The binder covers a stretch of β-sheet on a PaaI family thioesterase, where hydrophobic side chains lie among polar and charged ones, flanked by loops bearing arginine. It is a 90-residue minibinder that lays two helices across this surface.

Target sequence: MTSYLDRLRAEGEGANPFFAMTGTKVVRMDGGVGELSVEVGSGFCNGEGWVQGGLYAALADEAIVLAIYQTLGEDETIATITESTSFLRGVNAGSLRAVGRVVKRGRRVIFGEGQVFDGDGKLCTITTASYAVSTR

Starting binder: GSDDEFFDDYKYRRRVILAAVKEQLERMAEQVLRAALEEYLEELDEDDDSDDDDDDEEELEEFAEEIYKDVKKYVEEVMDEVEEALEEEQ

In silico complex, binder last:
Amino acid sequence: MTSYLDRLRAEGEGANPFFAMTGTKVVRMDGGVGELSVEVGSGFCNGEGWVQGGLYAALADEAIVLAIYQTLGEDETIATITESTSFLRGVNAGSLRAVGRVVKRGRRVIFGEGQVFDGDGKLCTITTASYAVSTR
Amino acid sequence: GSDDEFFDDYKYRRRVILAAVKEQLERMAEQVLRAALEEYLEELDEDDDSDDDDDDEEELEEFAEEIYKDVKKYVEEVMDEVEEALEEEQ
Repeated sequence: MTSYLDRLRAEGEGANPFFAMTGTKVVRMDGGVGELSVEVGSGFCNGEGWVQGGLYAALADEAIVLAIYQTLGEDETIATITESTSFLRGVNAGSLRAVGRVVKRGRRVIFGEGQVFDGDGKLCTITTASYAVSTR
Repeated sequence: GSDDEFFDDYKYRRRVILAAVKEQLERMAEQVLRAALEEYLEELDEDDDSDDDDDDEEELEEFAEEIYKDVKKYVEEVMDEVEEALEEEQ
């Protein structure tokens, strides 16, 4: 199985349909860090005009996954077990930047943490997550 | 509901958020420790040379302390960032 990061390098953001659909760009996927950015407009907003809360969690999850894949062997894959997100600040539009990293890599479970920032660099959310590791 | 009382709730709301984030991070720290201990115990079974249970318990306790120390330090660092971010909005 070709590594997810190898596919992103070879195919760009099209290797992840969620990135292609949302216009999400990979900013960094090295040094133990996954970093993403996306420009959000009304299509991302809830009925009150705020960016939908699930988007923050999805961006954080994807950023953490970029960090995780830097630690995985080519035969390994992951599946999310749990995610928890605290919301500190909302936005209506503009840039969002997600940064993810691995907190602890175990043999069967990986723990990650992700943060999403607005266009002014202010912290919007904190996400913690766990992922099951599988091999062939 | 009760929108007319929100102007005095800023300190309360920020305290609730801070407590929730702390609980979130501490819960992850506990999950990290639990998972690491479970993996350590499985390795003891796979090695199957456990004639000396007292040594295994001391090694388990030392392993757990090291993991907990690392994750607790990480939790404290993130909490400092969150506290600073919340203070800037007062």

Every structure and binding outcome here is computed, not measured. Each trial changes binder residues in the best design so far, called the incumbent.

Trial 1 makes M28F, D70E and E81M. In the first helix, Met28 rests on target Val103, Phe111 and Thr128; in the second, Asp70 has no steady partner and Glu81 grazes target Gln115. Is the variant at least as good as the starting design?

Prediction: Yes, it surpasses it and becomes the incumbent. Phe28 keeps the same partners, Glu70 stays free, Met81 lies against target Gln115 and Leu123, and binder Glu77 gains a salt bridge to target Arg101. Fuller hydrophobic packing may explain the gain, though no single change can claim it.

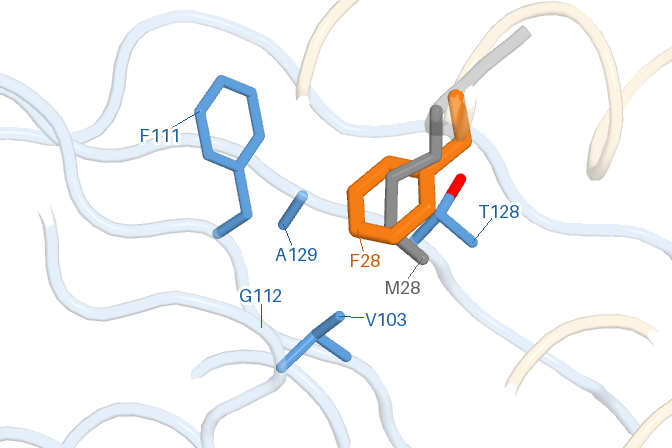
M28F, old side chain gray and new orange, with target Val103, Phe111 and Thr128 in blue. Only one of the repeated predictions is pictured each time, with dashes for its possible hydrogen bonds; the description keeps to bonds found in a majority of the models.

Trial 2 makes F28L and V32M. Phe28 covers target Val103, Phe111 and Thr128, while Val32 meets target Lys104 and Phe111. Could the pair strengthen binding?

Prediction: No, it likely weakens it. Leu28 loses target Val103, and although Met32 picks that contact up, a flexible chain may substitute poorly for the ring.

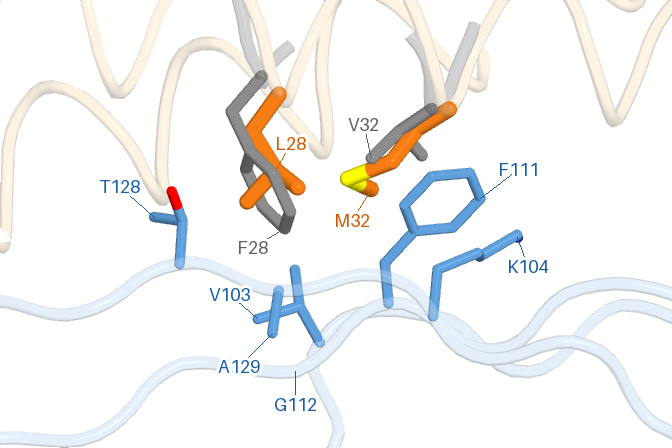
F28L and V32M beside target Val103, Lys104 and Phe111.

Trial 3 makes R13E, L25M and F28Y. Arg13 brushes target Leu88, Leu25 contacts target Ile126, and Phe28 occupies its hydrophobic patch. Does the modelled complex tighten or loosen?

Prediction: It loosens. Glu13 has no partner, Met25 shifts to target Thr128, and Tyr28 hydrogen-bonds to the backbone of target Gly112. That bond may not repay the cost of stripping water from a hydroxyl.

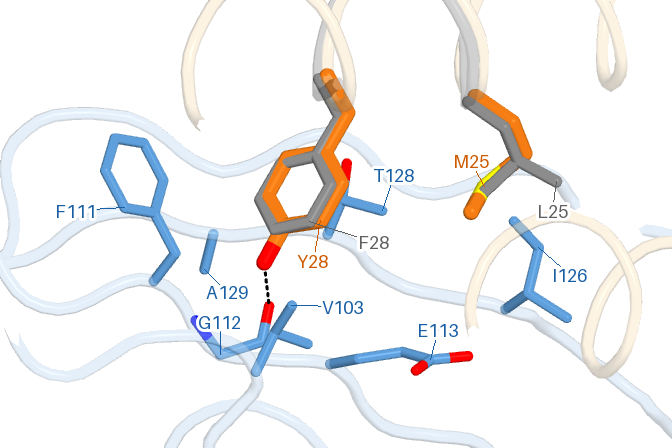
F28Y and L25M near target Gly112, Ile126 and Thr128.

Trial 4 makes Q24L and F28N. Gln24, one turn from the hydrophobic contacts of Phe28, hydrogen-bonds to the target's Ser86, Thr128 and Ser84 backbone. Which way does affinity move?

Prediction: Sharply downward. The binder cannot be placed reliably on the target, perhaps because a polar anchor and a hydrophobic one disappear together.

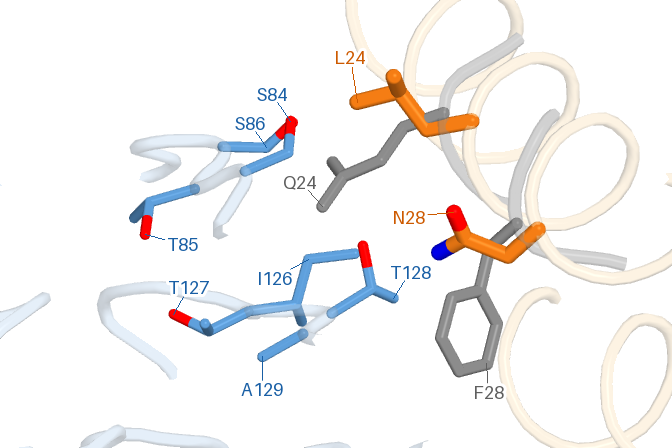
F28N and Q24L, overlaid on the incumbent's pose, near target Ser84, Ser86 and Thr128.

Trial 5 makes A36M and L41R in the first helix, where neither old residue steadily touches the target. Is the result a better or a worse binder?

Prediction: A better binder, and the new incumbent. Met36 reaches target Lys104 and Gly106, while Arg41 stays unengaged. The longer methionine plausibly extends the interface where alanine cannot reach.

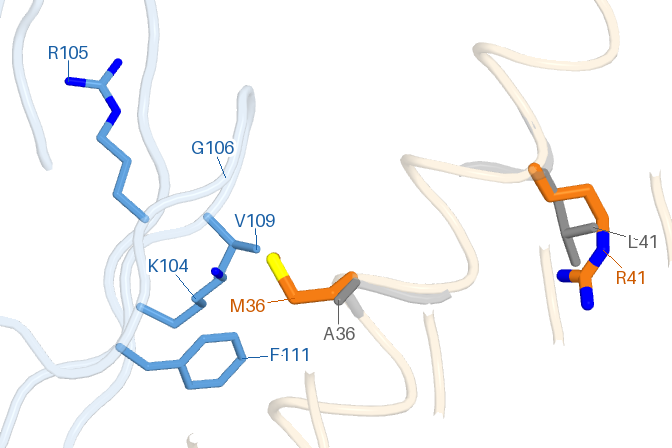
A36M and L41R with target Lys104 and Gly106.

Trial 6 makes E39D, V78Q and E89Q. Glu39 hydrogen-bonds to the backbone of target Arg107 and Arg108, Val78 contacts target Ile126, and Glu89 skims target Arg89. Does the variant at least equal the incumbent?

Prediction: Yes, it matches it, and a tie leaves the incumbent in place. Asp39 still bonds to target Arg107 and forms a salt bridge with target Arg108. Gln78 touches only lightly, while Gln89 bonds to the target's Leu88 backbone. Gains and losses may cancel.

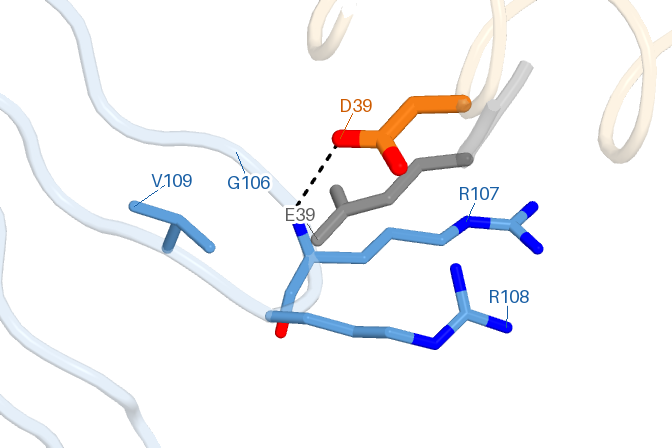
E39D beside target Arg107 and Arg108.

Trial 7 makes Y10K and V82A. Tyr10 has no lasting contact, whereas Val82 sits against target Leu88 and Ile126. Could these changes boost binding?

Prediction: No, binding likely stays level. Ala82 only grazes those partners, but binder Gln24 gains contacts with target Ile126 and Thr128, which may compensate.

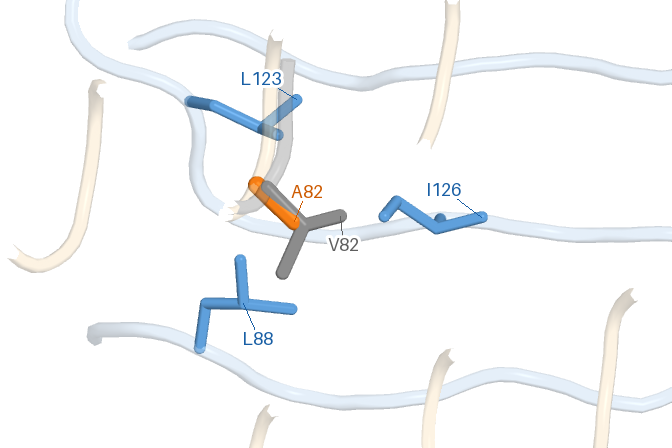
V82A among target Leu88, Leu123 and Ile126.

Trial 8 makes Y74F and E88D. Tyr74 lies across target Arg101, Val103 and Glu113, and binder Glu88 brushes target Lys122. Is the modelled complex tighter or looser?

Prediction: Neither. Phe74 retains target Val103 and Glu113, and Asp88 remains peripheral. The tyrosine hydroxyl appears dispensable.

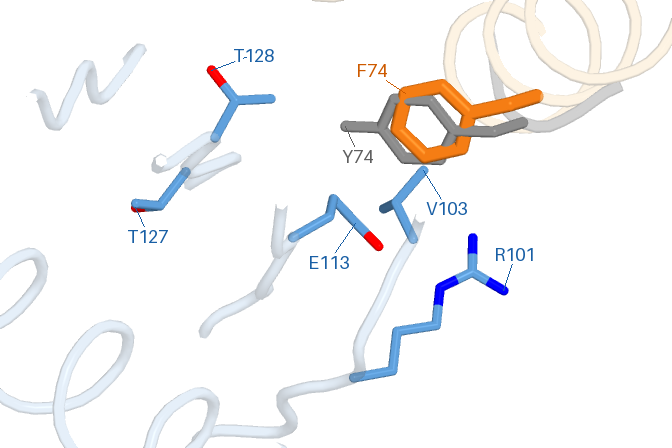
Y74F against target Arg101, Val103 and Glu113.

Trial 9 makes G1S, A64G and E89Q. Gly1 and Ala64 lack steady partners, and Glu89 just reaches target Arg89. Where does affinity go?

Prediction: It stays about where it is. Of the new residues, only Gln89 engages the target, bonding to the Leu88 backbone. At the interface rim, such a bond may merely replace one with water.

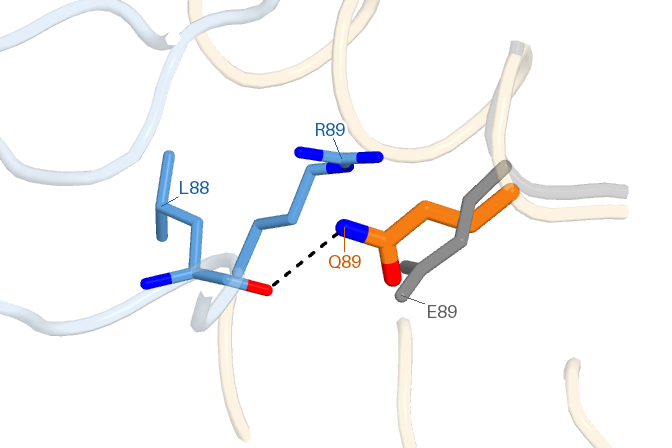
E89Q beside target Leu88 and Arg89.

Trial 10 makes F28W and M81V. Phe28 presses on target Val103, Phe111 and Thr128, and Met81 on target Gln115. Does the binder become better or worse?

Prediction: Worse. Trp28 adds contact with target Gly112 and a bond to the target's Ala129 backbone, while Val81 scarcely reaches target Gln115. The larger ring may fit awkwardly, or the shorter valine may give up useful packing.

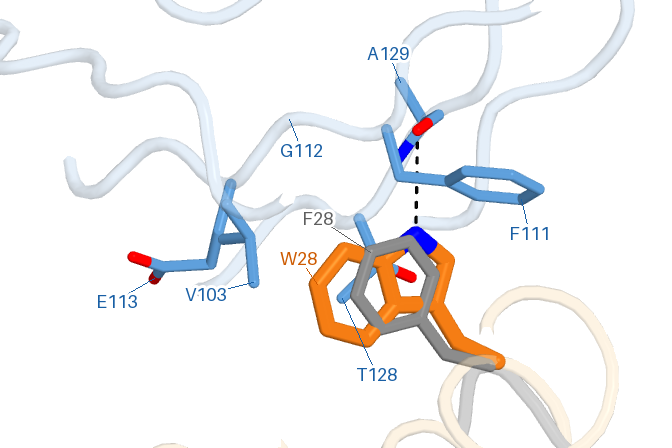
F28W among target Phe111, Gly112 and Ala129.

Trial 11 makes R34K, Y74W and V78Q. Arg34 is unengaged, Tyr74 touches target Arg101, Val103 and Glu113, and Val78 meets target Ile126. Does the variant reach the incumbent's standard?

Prediction: Yes, it matches it without replacing it. Trp74 and Gln78 both hydrogen-bond to target Glu113, possibly offsetting the packing lost on target Arg101 and Ile126.

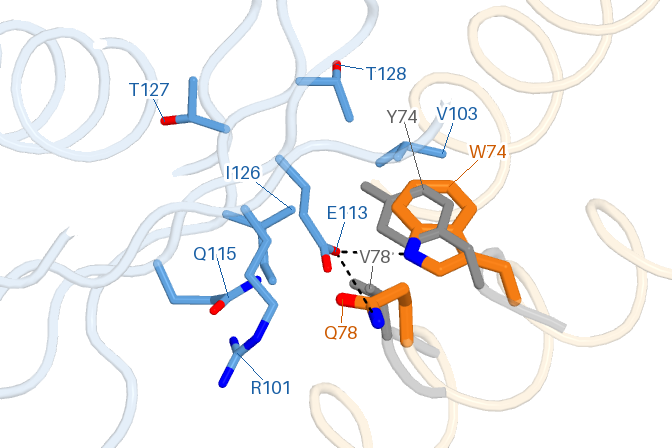
Y74W and V78Q around target Arg101, Glu113 and Ile126.

Trial 12 makes Q24T and E39W. Gln24 bonds to target Ser84, Ser86 and Thr128, and Glu39 to the backbone of target Arg107 and Arg108. Could this pair improve binding?

Prediction: No, it likely reduces it greatly. Thr24 hardly reaches its partners, and Trp39 leans on target Gly106 and Arg107 without hydrogen bonds. Losing both polar networks probably explains the drop.

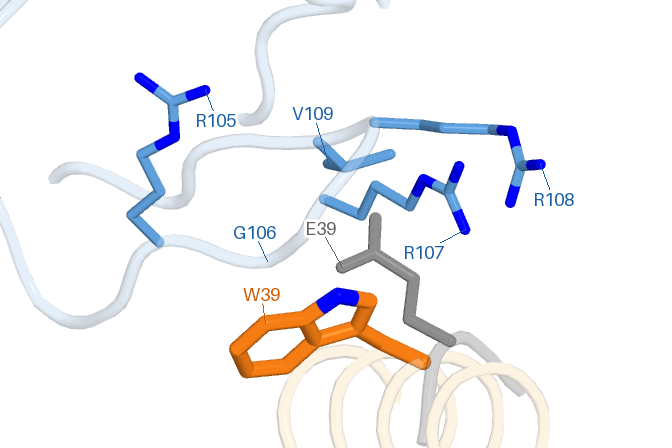
E39W beside target Gly106, Arg107 and Arg108.

Trial 13 makes M36L, E43N and M81A. Met36 contacts target Lys104 and Gly106, Glu43 pairs with target Arg107, and Met81 meets target Gln115. Do the changes tighten or loosen the modelled complex?

Prediction: They loosen it. Leu36 loses target Gly106, Asn43 trades the salt bridge for a hydrogen bond, and Ala81 loses target Gln115. Since that bridge also vanishes in the ties of trials 6 and 8, lost methionine packing seems the likelier cause.

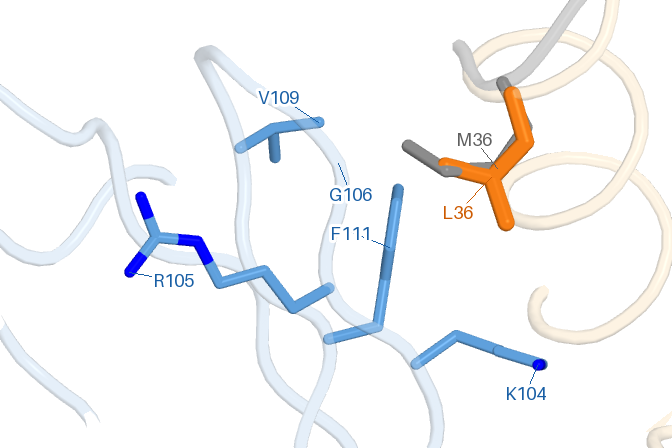
M36L near target Lys104 and Gly106.

Trial 14 makes E42Q, E77Y and V78F. Glu42 forms salt bridges with target Arg107 and Arg108, Glu77 forms one with target Arg101, and Val78 touches target Ile126. In which direction does affinity move?

Prediction: Downward. Gln42 and Tyr77 lose steady contact, while Phe78 spans target Glu113 and Ile126. Extra packing apparently cannot replace the charge pairs.

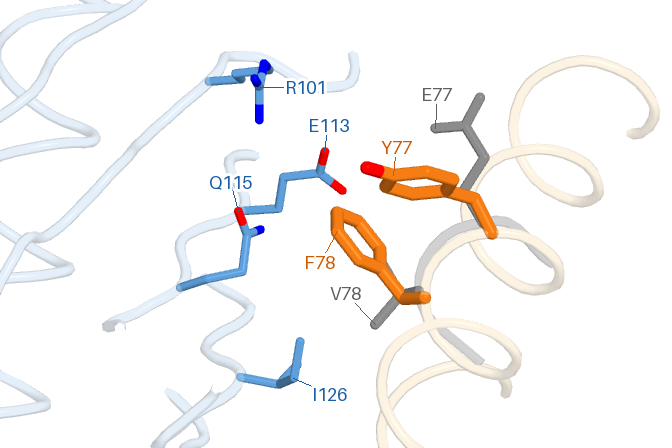
V78F and E77Y near target Arg101, Glu113 and Ile126.

Trial 15 makes Q24K and L25H. Gln24 links target Ser84, Ser86 and Thr128, and Leu25 rests on target Ile126. Would you expect a better or a worse binder?

Prediction: A worse one. Lys24 exchanges the bond to target Thr128 for one to the target's Ile126 backbone, and His25 touches both residues. Partly burying a charge and a polar ring may be costly.

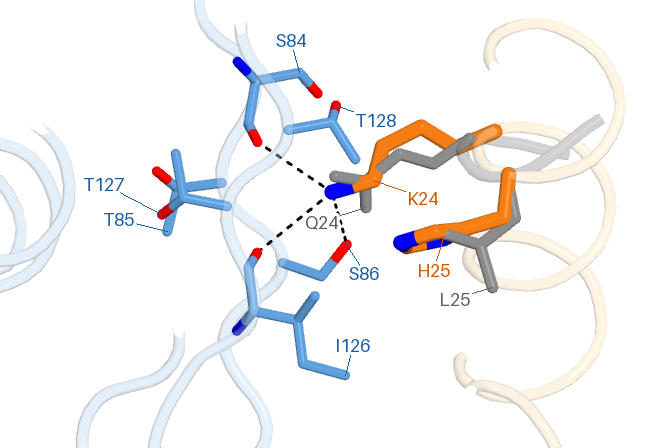
Q24K and L25H with target Ser86, Ile126 and Thr128.

Trial 16 makes V32L and E39Y. Val32 contacts target Lys104 and Phe111, and Glu39 grips the backbone of target Arg107 and Arg108. Is this variant at least the incumbent's equal?

Prediction: No, it falls far short. Leu32 adds target Val103, but Tyr39 lies on the loop without hydrogen bonds. As in trial 12, an aromatic ring seems a poor replacement for this acid.

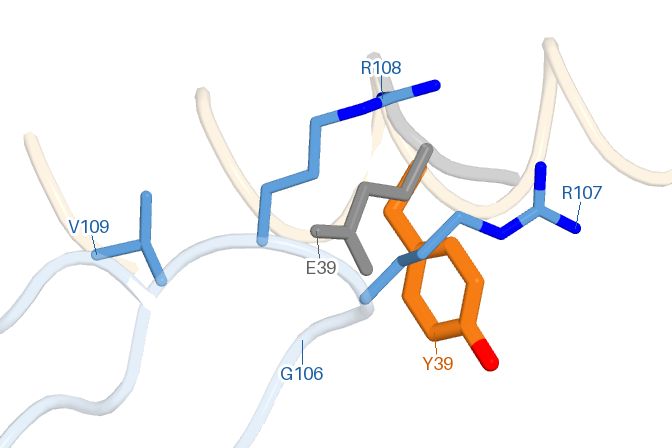
E39Y next to target Gly106, Arg107 and Arg108.

Trial 17 makes F28Y and E42D. Phe28 sits on target Val103, Phe111 and Thr128, and Glu42 pairs with target Arg107 and Arg108. Might binding grow stronger?

Prediction: No, it likely weakens. Tyr28 again bonds to the target's Gly112 backbone, and Asp42 reaches only target Arg108. The added hydroxyl, the shorter acid or both could be responsible.

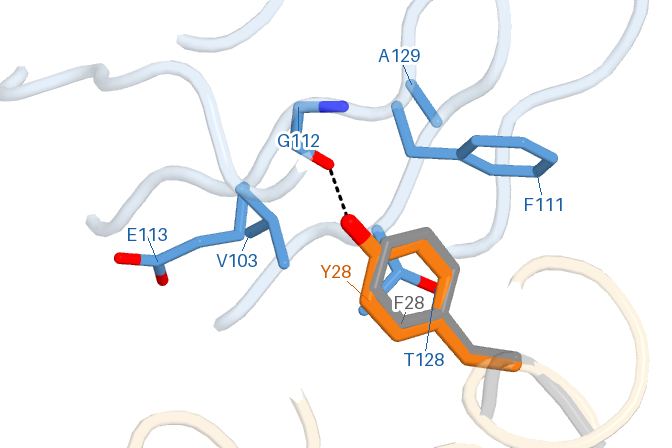
F28Y among target Val103, Phe111 and Gly112.

Trial 18 makes R13L, V82R and E89L. Val82 nestles against target Leu88 and Ile126, while Arg13 and Glu89 graze target Leu88 and Arg89 respectively. Does the modelled grip tighten or loosen?

Prediction: It loosens greatly. Leu13 has no partner, Leu89 rests on target Arg89, and Arg82 loses target Ile126. A long, charged side chain probably suits this hydrophobic spot poorly.

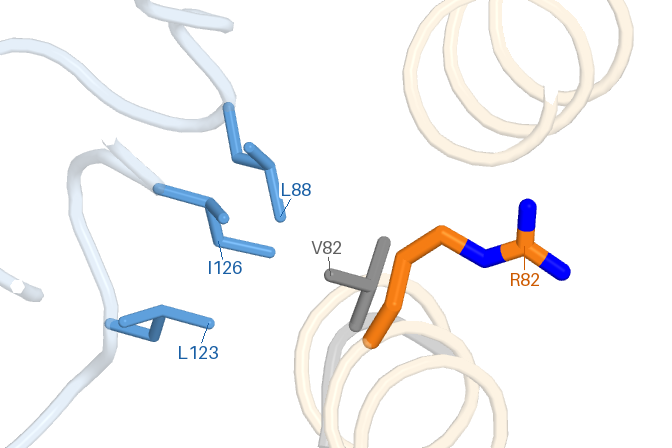
V82R with target Leu88, Leu123 and Ile126.

Trial 19 makes E70M, E77Q and V82I. In the incumbent, Glu70 and Glu77 form salt bridges with target Lys104 and Arg101 respectively, and Val82 contacts target Leu88 and Ile126. Which way does affinity shift?

Prediction: Steeply downward. Met70 lies against target Val103 and Lys104, Gln77 disengages, and Ile82 keeps valine's partners. The lost salt bridges are the likeliest cause, though crowding by isoleucine remains possible.

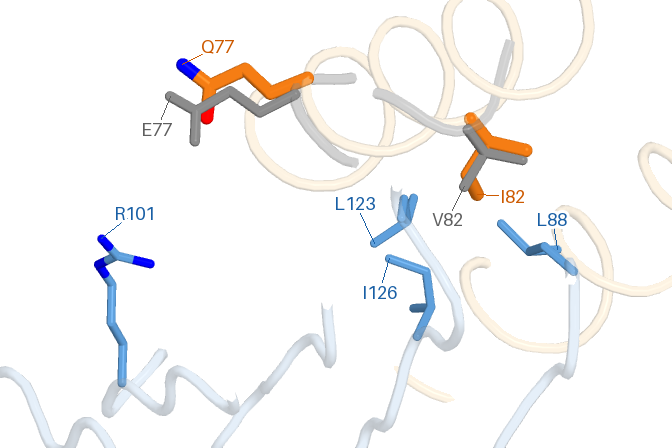
V82I and E77Q near target Leu88, Arg101 and Ile126.

The best design overall comes from trial 5. It carries M28F, A36M, L41R, D70E and E81M, and is predicted to bind better than the starting design.

Final binder: GSDDEFFDDYKYRRRVILAAVKEQLERFAEQVLRAMLEEYREELDEDDDSDDDDDDEEELEEFAEEIYKEVKKYVEEVMDMVEEALEEEQ

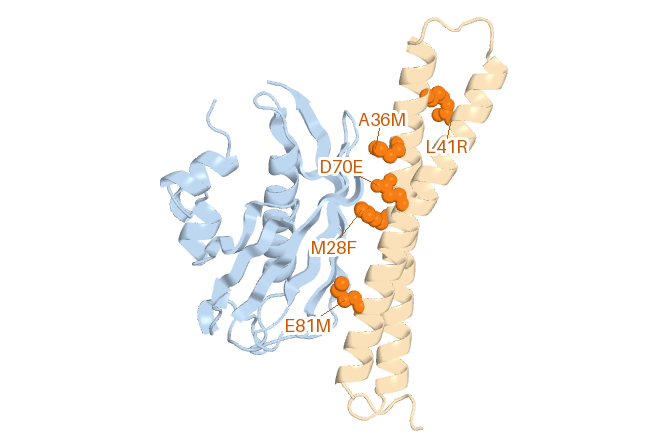
The final complex, with the target pale blue, the binder pale orange and the changed side chains as orange spheres.

On the binder's first helix, the predictions favor glutamine at 24, hydrogen-bonding to target Ser84, Ser86 and Thr128, and phenylalanine at 28, covering target Val103 and Phe111. Binder Leu25, Val32 and the long Met36 extend the hydrophobic face. An acid at 39 and glutamate at 42 suit the target's Arg107 and Arg108 loop.

On the second helix, they favor glutamates at 70 and 77 facing target Lys104 and Arg101, an aromatic ring at 74, methionine at 81 and a small nonpolar residue at 82. Positions 78 and 89 tolerate glutamine.

The predictions disfavor replacing Gln24 or Phe28, placing an aromatic ring at 39 or arginine at 82, shortening the methionines at 36 and 81, and neutralizing the acids at 42, 70 and 77. Because every trial combines changes, each of these preferences remains an inference.